The binder in this study covered a mostly helical patch on a response regulator transcription factor from Actinomycetota. Valine, alanine and leucine side chains made up much of that surface, with acidic residues along one edge and arginines nearby.

Target sequence: MVAPQEQKIRVLVVDDDPDFVEAAKVSLAVDRRIEVVGGAASGEEAVKQAAVLRPEVVAMDVVMPGLDGLEATRLIRKDQPECRVVLVSGSIFVERGDEGFEAARAAGASAYVVKSRAVLDLAEVVVSVARSTGNVPTSRPDPEPFSPPNTSR

Starting minibinder, 70 residues: SSDEEKRFRIELLIKLLEIIMKLLRGSKTFQRFKDRFDDLKEEMERLKGDPDPEPEDVLERFKKLLREAE

Folding the sequences together gives this model.
């Protein structure tokens, strides 16, 4: 595996609102660690584009007409277990709190970001999930990588 | 970082601000902060002509403003 510090993290952005896709692509492109490799306007297109582009991370809107983001996540993860998905949601899952988080986990997502903050905060979440992709979650029941041992022992 | 790269990033930030303002124009919370968003946009436009632009400061102010308008 090429060391992640020397390669840009390849990201696919998915949302049925083209203005939001453009905003997210631009906000991610500002970060030198990230390369936006494409955009998709639907869950169906996201699954197709993920198969073609093989991104390291997919930033996936949850609520879309047709194939929604949860189902698209399940399909992408089934085909590409190494692909990380960050779900972006504004309404139904934000209002439900814990239920939104559980649905995201059940679909196989690595993180869940509030849409109203996604344009500004998504880049750091993308980097975080990409860096945690390597060695820990698949072969061991290591919980969530944010578990912060206070350092130095 | 080159000045050319910093200038390109400022253009991206201005585009981002315009898109965000368009997406949020129906929000009552956003309308309360509209003048501050307009001021920030004007500052970003001035930075396009700045010989040594510093986009990180403006980006942080933008993020802070969005969180306050939340």
């Amino acid at each position: 595996m090429v060391a992640p510090q020397e390669q840009k993290i390849r990201v696919l952005v998915v949302d049925d609102d083209p203005d939001f896709v453009e905003a997210a692509k631009v906000s991610l492109a500002v970060d030198r660690r990230i390369e936006v490799v494409g955009g998709a306007a639907s869950g169906e297109e996201a699954v197709k584009q993920a198969a073609v582009l093989r991104p390291e991370v997919v930033a996936m809107d949850v609520v879309m007409p047709g194939l929604d983001g949860l189902e698209a996540t399940r399909l992408i993860r089934k085909d590409q277990p190494e692909c990380r998905v960050v779900l972006v949601s504004g309404s139904i899952f934000v209002e439900r709190g814990d239920e939104g988080f559980e649905a995201a986990r059940a679909a196989g997502a690595s993180a869940y970001v509030v849409k109203s903050r996604a344009v500004l905060d998504l880049a750091e979440v993308v980097v975080s999930v990409a860096r945690s992709t390597g060695n820990v979650p698949t072969s061991r029941p290591d919980p969530e990588p944010f578990s912060p041992p206070n350092t130095s022992r | 970082s080159s000045d050319e790269e910093k200038r390109f990033r400022i253009e991206l930030l201005i585009k981002l601000l315009e898109i965000i303002m368009k997406l949020l124009r129906g929000s009552k919370t956003f309308q309360r902060f509209k003048d501050r968003f307009d001021d920030l946009k004007e500052e970003m436009e001035r930075l396009k002509g700045d010989p040594d632009p510093e986009p990180e400061d403006v980006l942080e102010r933008f993020k802070k403003l969005l969180r306050e308008a939340e």

All structures and outcomes here were model predictions, and experiments might tell a different story about binding.

The binder laid its first helix across the target's Asp19 to Val30 stretch, while its third helix reached the target's Leu120. A script chose the edits, all in the binder, and each variant was compared with the reference, meaning the best design up to that point.

The first variant combined Ser1Leu and Lys22Arg. Ser1 had no stable contact, while Lys22 lay against the target's Asp19 and formed a salt bridge with it. The variant was level with the reference by the score and was not adopted. Arg22 kept the salt bridge and Leu1 found no partner, suggesting that either positive side chain could serve at position 22.

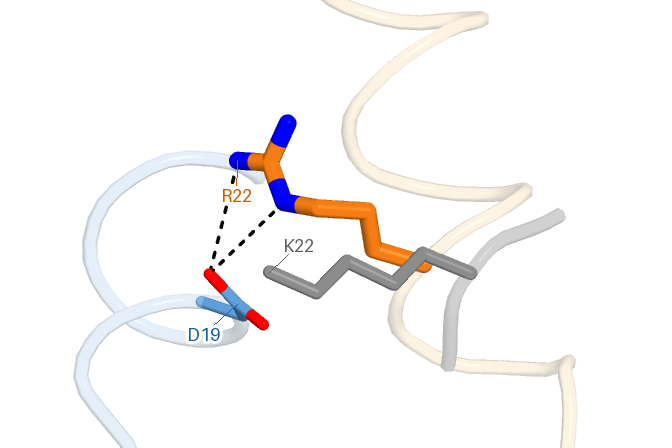
Lys22Arg beside the target's Asp19, with the old side chain in gray, the new one in orange and target residues in blue. Throughout, dashed lines are the polar contacts of just the one model drawn; only those that persist from model to model count as bonds in the text.

Lys22Ile changed the same salt-bridging lysine, together with Arg67Tyr at a third-helix position with no lasting target contact. This pair was inferior by the score, and the binder could not be placed reliably. Isoleucine cannot pair with an aspartate's charge, a plausible cost, though the tyrosine may have contributed.

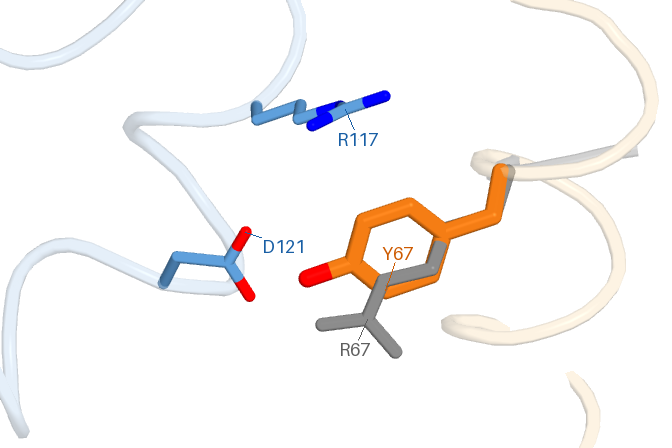
Arg67Tyr, overlaid on the earlier pose, near the target's Arg117 and Asp121.

Arg9Trp, made alone, replaced an arginine that sat close to the like charge of the target's Arg32. By the score it was inferior, with no dependable pose. Removing an apparent repulsion was therefore not enough, perhaps because a rigid indole fitted this edge less well than a flexible arginine.

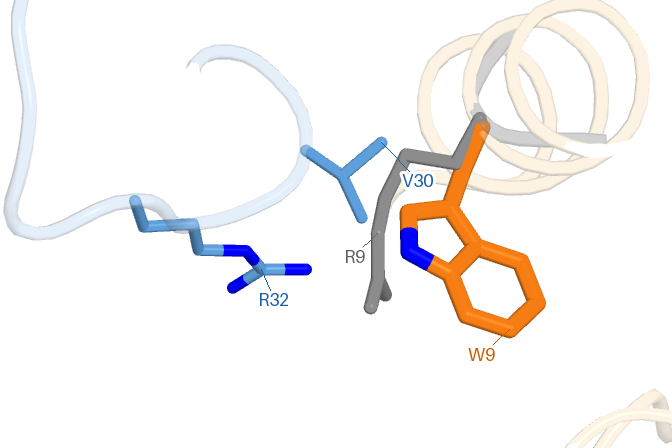
Arg9Trp, overlaid on the earlier pose, with the target's Val30 and Arg32.

Ser1Lys and Glu70Arg altered both ends of the chain. Ser1 was free of the target, whereas Glu70 formed a salt bridge with the target's Arg117. The result was inferior by the score, and its placement was uncertain. Setting one arginine against another may have hurt, but that edit was not tested separately.

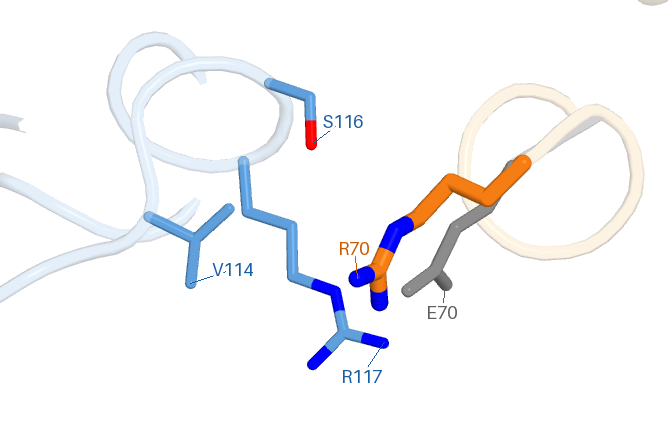
Glu70Arg, overlaid on the earlier pose, near the target's Val114, Ser116 and Arg117.

Glu70Leu changed that salt-bridging glutamate too, this time with Ser27Asp in a binder loop that had no steady hold on the target. The variant proved superior by the score and became the reference. Leu70 brushed the target's Ser116 and Leu120, the binder's Leu16 gained contact with the target's Val26, and Asp27 stayed clear. The salt bridge was evidently dispensable, and a nonpolar chain end may have suited the neighboring leucine, although either edit could explain the gain.

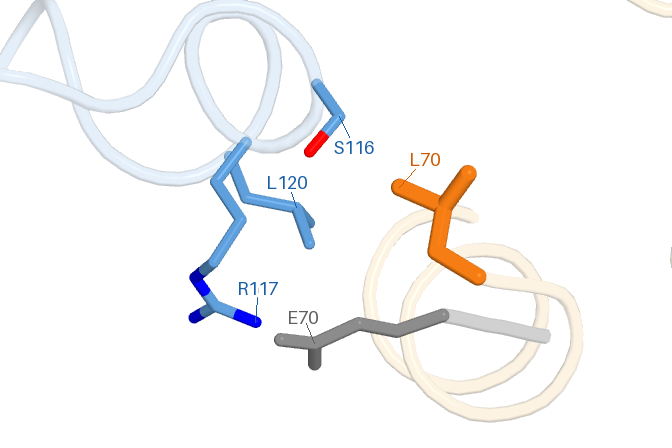
Glu70Leu with the target's Ser116, Arg117 and Leu120.

Next came Glu5Gln and Leu12Met. In the reference, Glu5 only grazed the target's Arg32, while Leu12 nestled against the target's Val26, Ala29 and Val30. The score rated this variant inferior, and no trustworthy pose emerged. Methionine may have filled that patch less snugly than a branched leucine, or the lost negative charge may have mattered.

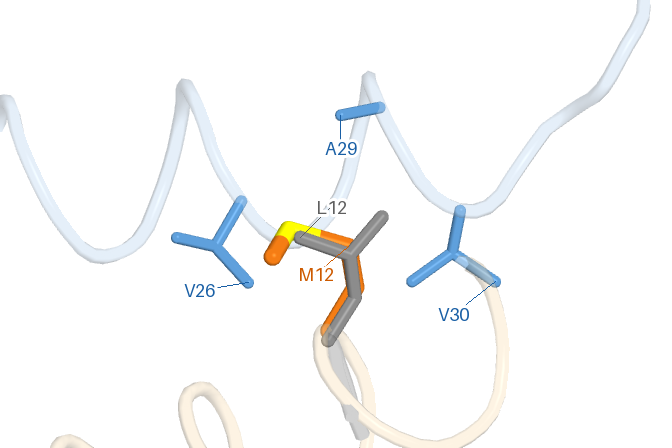
Leu12Met at the target's Val26, Ala29 and Val30.

Ile19Tyr was a single edit to a residue resting on the target's Glu22 and Ala23. It came out inferior by the score, without a reliable pose. The target's helix lay close here, and a tyrosine ring was probably too bulky.

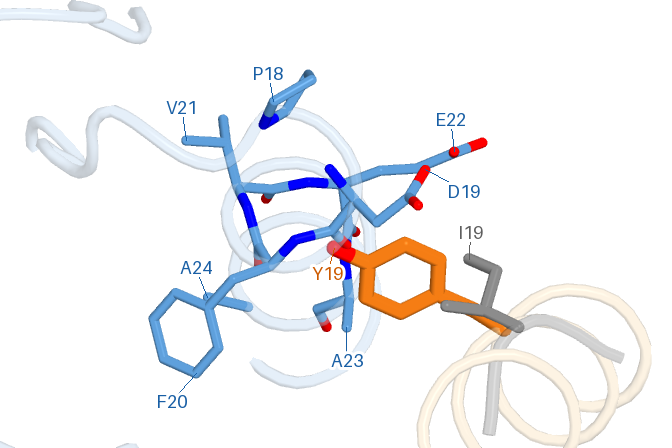
Ile19Tyr, overlaid on the earlier pose, beside the target's Pro18 to Ala24 stretch.

Ile19Leu revisited that contact with the target's Glu22 and Ala23, alongside Phe8Arg at a position outside the interface. Superior by the score, this variant took over as the reference. Leu19 kept both contacts and also reached the target's Val26, while Arg8 made none. Leucine branches farther from the backbone than isoleucine and favors helices, which may have improved the fit. Replacing a possibly exposed phenylalanine could also have helped.

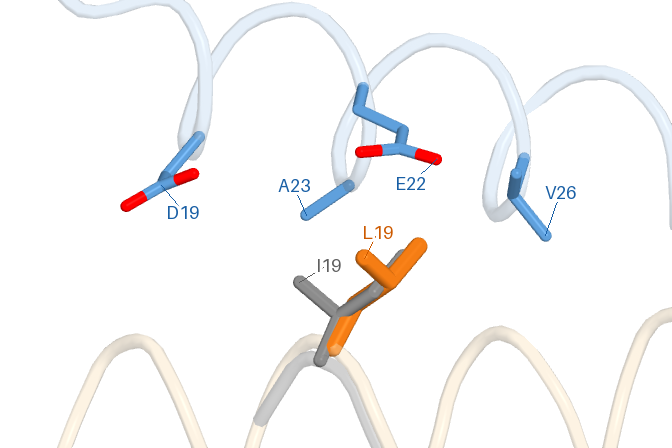
Ile19Leu with the target's Asp19, Glu22, Ala23 and Val26.

Glu5Lys was then paired with Leu70Ala. Glu5 lightly touched the target's Arg32, and Leu70 by now leaned on the target's Leu120. The variant was far inferior by the score, and its pose was unresolved. Both edits were plausible culprits, since one put a positive charge near an arginine and the other shortened a hydrophobic contact.

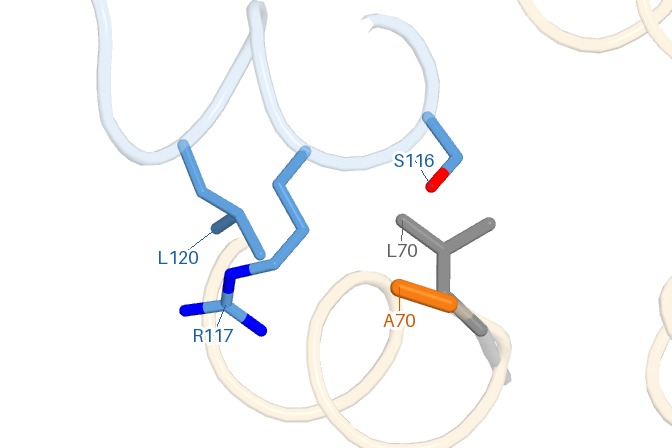
Leu70Ala near the target's Ser116, Arg117 and Leu120.

Leu16Arg and Leu66Phe changed two central residues. Leu16 touched the target's Ala23, Val26, Ser27 and Val119, and Leu66 sat on the target's Val119 and Leu120. The score placed the variant far below the reference, with no credible pose. Burying a charge among nonpolar side chains is usually costly, and the larger ring at position 66 may have added crowding.

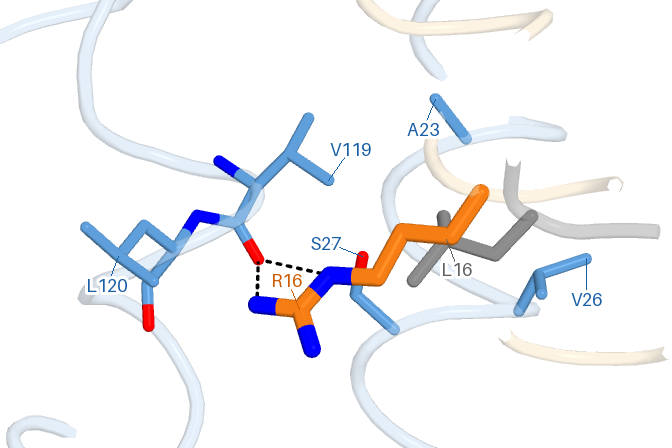
Leu16Arg among the target's Ala23, Val26, Ser27, Val119 and Leu120.

Another variant carried Lys15Tyr and Arg67Ile. Lys15 formed a salt bridge with the target's Glu22 and lay over its Val26, while Arg67 touched the target's Leu120, close to the like charge of its Arg117. This combination was inferior by the score. Tyr15 still covered the target's Glu22 and Val26, but offered the glutamate a hydrogen bond in place of the salt bridge. Ile67 stayed on the target's Leu120. Losing the charge pair may have outweighed any relief from repulsion.

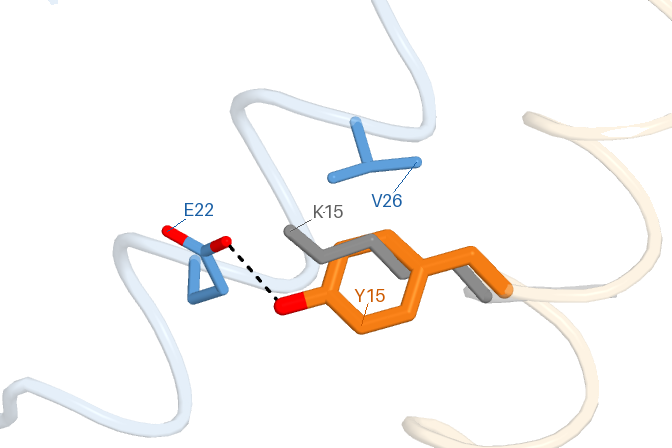
Lys15Tyr with the target's Glu22 and Val26.

Glu56Phe and Leu66Ala both fell in the third helix, where Glu56 had no regular partner and Leu66 bridged the target's Val119 and Leu120. By the score, the variant was far inferior. Phe56 made no stable contact, and Ala66 reached only the target's Leu120. The binder's Leu19 and Leu23 also lost their contacts with the target's Val26 and Asp19, respectively, though its Leu70 gained a backbone hydrogen bond to the target's Arg117. A gap left by alanine may have loosened the wider interface.

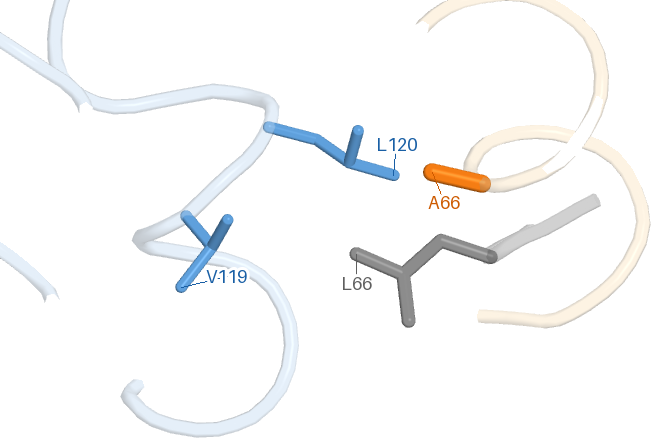
Leu66Ala beside the target's Val119 and Leu120.

Leu70Pro, on its own, replaced the terminal leucine lying against the target's Leu120. It was far inferior by the score. Pro70 held no steady contact with the target. Proline has a short reach and no backbone NH to donate, so it may have disturbed the end of the helix as well as giving up the packing.

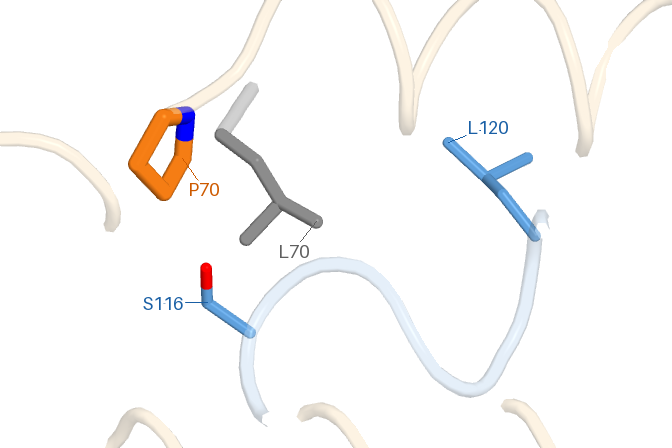
Leu70Pro near the target's Ser116 and Leu120.

Leu12Phe and Leu23Ala enlarged one first-helix residue and shrank another. Leu12 covered the target's Val26, Ala29 and Val30, and Leu23 met the target's Asp19 and Phe20. The pair scored as far inferior and gave no dependable pose. Crowding at one end and lost packing at the other were both possible.

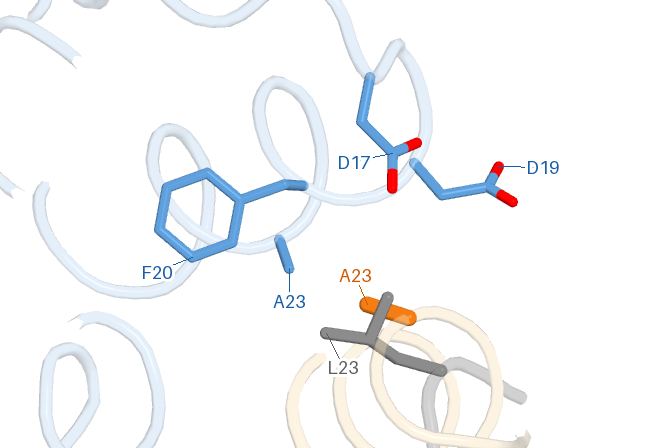
Leu23Ala with the target's Asp17, Asp19, Phe20 and Ala23.

Leu12Phe was also tried with Glu56Lys, again changing the leucine on the target's Val26, Ala29 and Val30, plus a glutamate with no consistent contact. This too was far inferior by the score, with an uncertain placement. All three variants that replaced Leu12 had lost ground, hinting at a need for leucine's shape, although each carried a second edit.

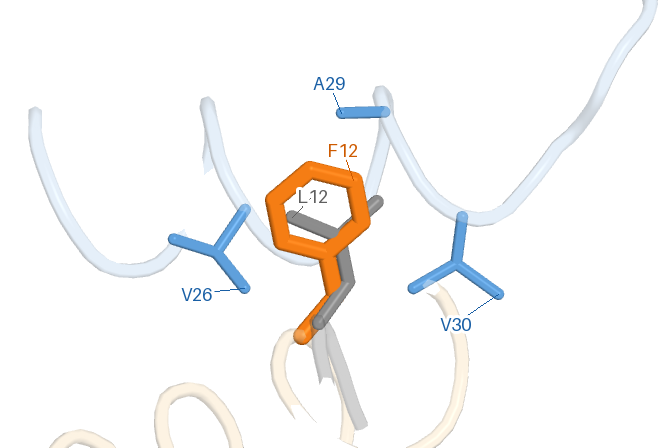
Leu12Phe at the target's Val26, Ala29 and Val30.

Leu24Phe was a lone edit at a first-helix position that had no stable target contact. The variant was superior by the score and became the new reference. Phe24 just grazed the target's Ser116. Meanwhile the binder's Leu16 and Leu66 both lost contact with the target's Val119, and Leu16 also left the target's Ala23. These contacts did not explain the gain, which might have come from packing within the binder.

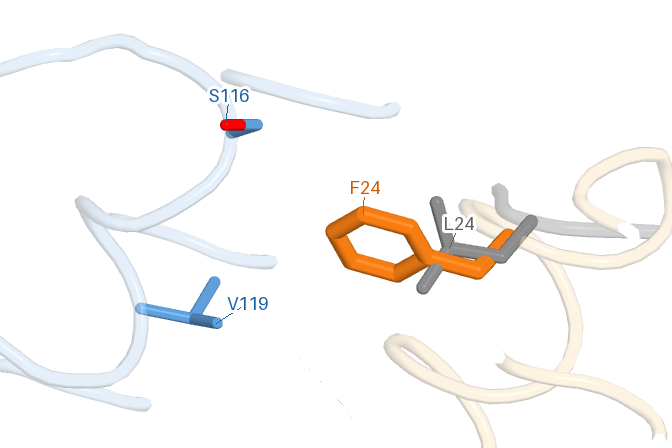
Leu24Phe near the target's Ser116 and Val119.

Leu19Thr came with Lys63Ala. Leu19 spanned the target's Glu22, Ala23 and Val26, and Lys63 rested on the target's Leu120. The outcome was far inferior by the score. Thr19 retained only the target's Ala23, Ala63 scarcely reached its Leu120, and the binder's Arg67 sat near the like charge of the target's Arg117. Both shorter side chains covered less surface, the likely reason for the drop.

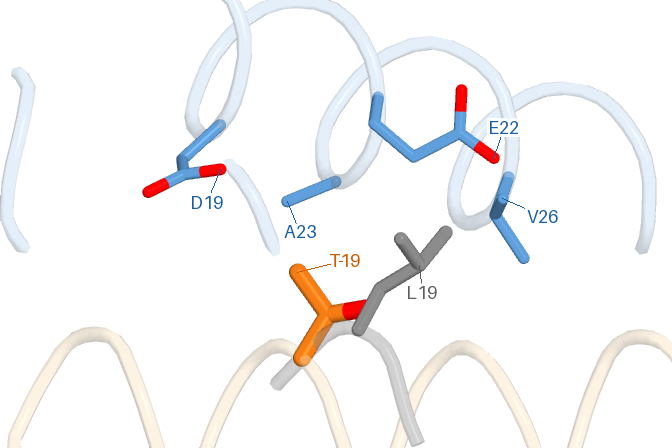
Leu19Thr with the target's Asp19, Glu22, Ala23 and Val26.

Ile10Phe and Ile20Val changed two isoleucines, the first away from the interface and the second against the target's Val119. The score judged this variant superior, and both edits entered the reference. Val20 kept its contact, while Phe10 made none. Elsewhere, the binder's Leu16 reached the target's Val30, its Leu66 regained the target's Val119, and its Glu56 formed a salt bridge with the target's Arg32. The helices may have settled differently, though neither edit could be credited alone.

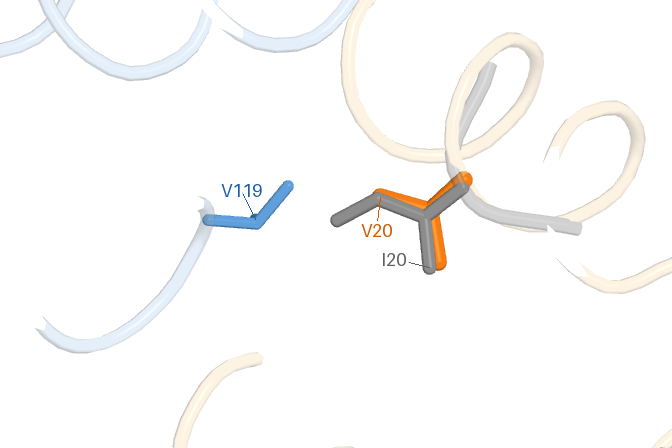
Ile20Val against the target's Val119.

Arg9Lys and Phe24Lys introduced two lysines. Arg9 now hydrogen-bonded to the backbone of the target's Val30 and lay against its Arg32 despite their like charges, while Phe24 skimmed the target's Ser116. This variant was far inferior by the score. Lys9 only brushed the target's Val30, and Lys24 its Ser116. The binder's Glu56 lost its salt bridge, and its Leu16 shifted from the target's Val30 to Val119. Lysine apparently could not reproduce arginine's hydrogen bonding, and a charge at position 24 may also have disrupted packing.

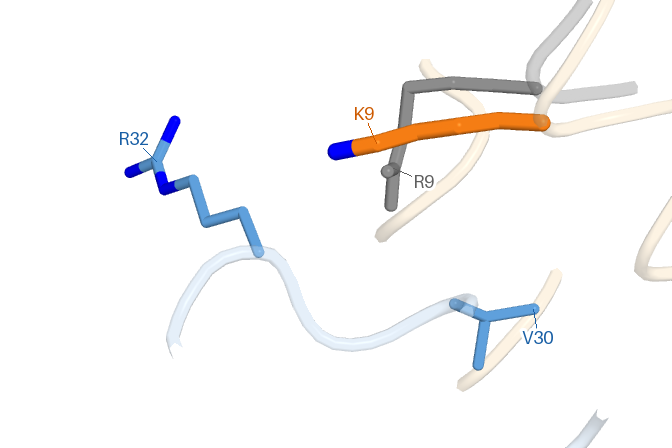
Arg9Lys with the target's Val30 and Arg32.

The best design overall was the one reached with Ile10Phe and Ile20Val, which also carried Phe8Arg, Ile19Leu, Leu24Phe, Ser27Asp and Glu70Leu. It was far superior to the start by the score, and its interface was predicted with confidence.

Final sequence: SSDEEKRRRFELLIKLLELVMKLFRGDKTFQRFKDRFDDLKEEMERLKGDPDPEPEDVLERFKKLLREAL

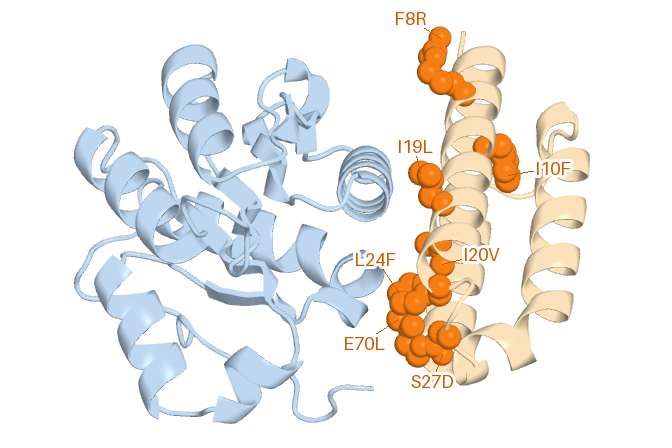
The whole final complex, with the target in pale blue, the binder in pale orange and side chains that differ from the start as orange spheres.

For this target, the predictions favored a row of medium-sized aliphatic side chains on the binder's first helix. Leu12, Leu13, Leu16 and Leu19 covered the target's surface from Glu22 to Val30, Val20 met the target's Val119, and Leu23 met its Phe20. From the third helix, Leu59 reached the target's Val30, while Leu66 and the long side chains of Lys63 and Arg67 covered its Leu120. Leucine was also favored at the binder's position 70, although it had no firm contact in the final model.

Around that core, the predictions favored complementary charges: the binder's Lys15 for the target's Glu22, its Lys22 and Arg25 for the target's Asp19, and its Glu56 for the target's Arg32. Arginine at binder position 9 and phenylalanine at 24 were preferred, even though the first sat beside a like charge and the second hardly met the target.

The clearest things to avoid, from single edits, were tryptophan at binder position 9, tyrosine at 19 and proline at 70. With less certainty, because the edits came in pairs, the predictions also argued against burying a charge at 16, replacing the leucine at 12, removing the positive charge at 15 or 22, and shortening the side chains at 19, 23, 63 or 66.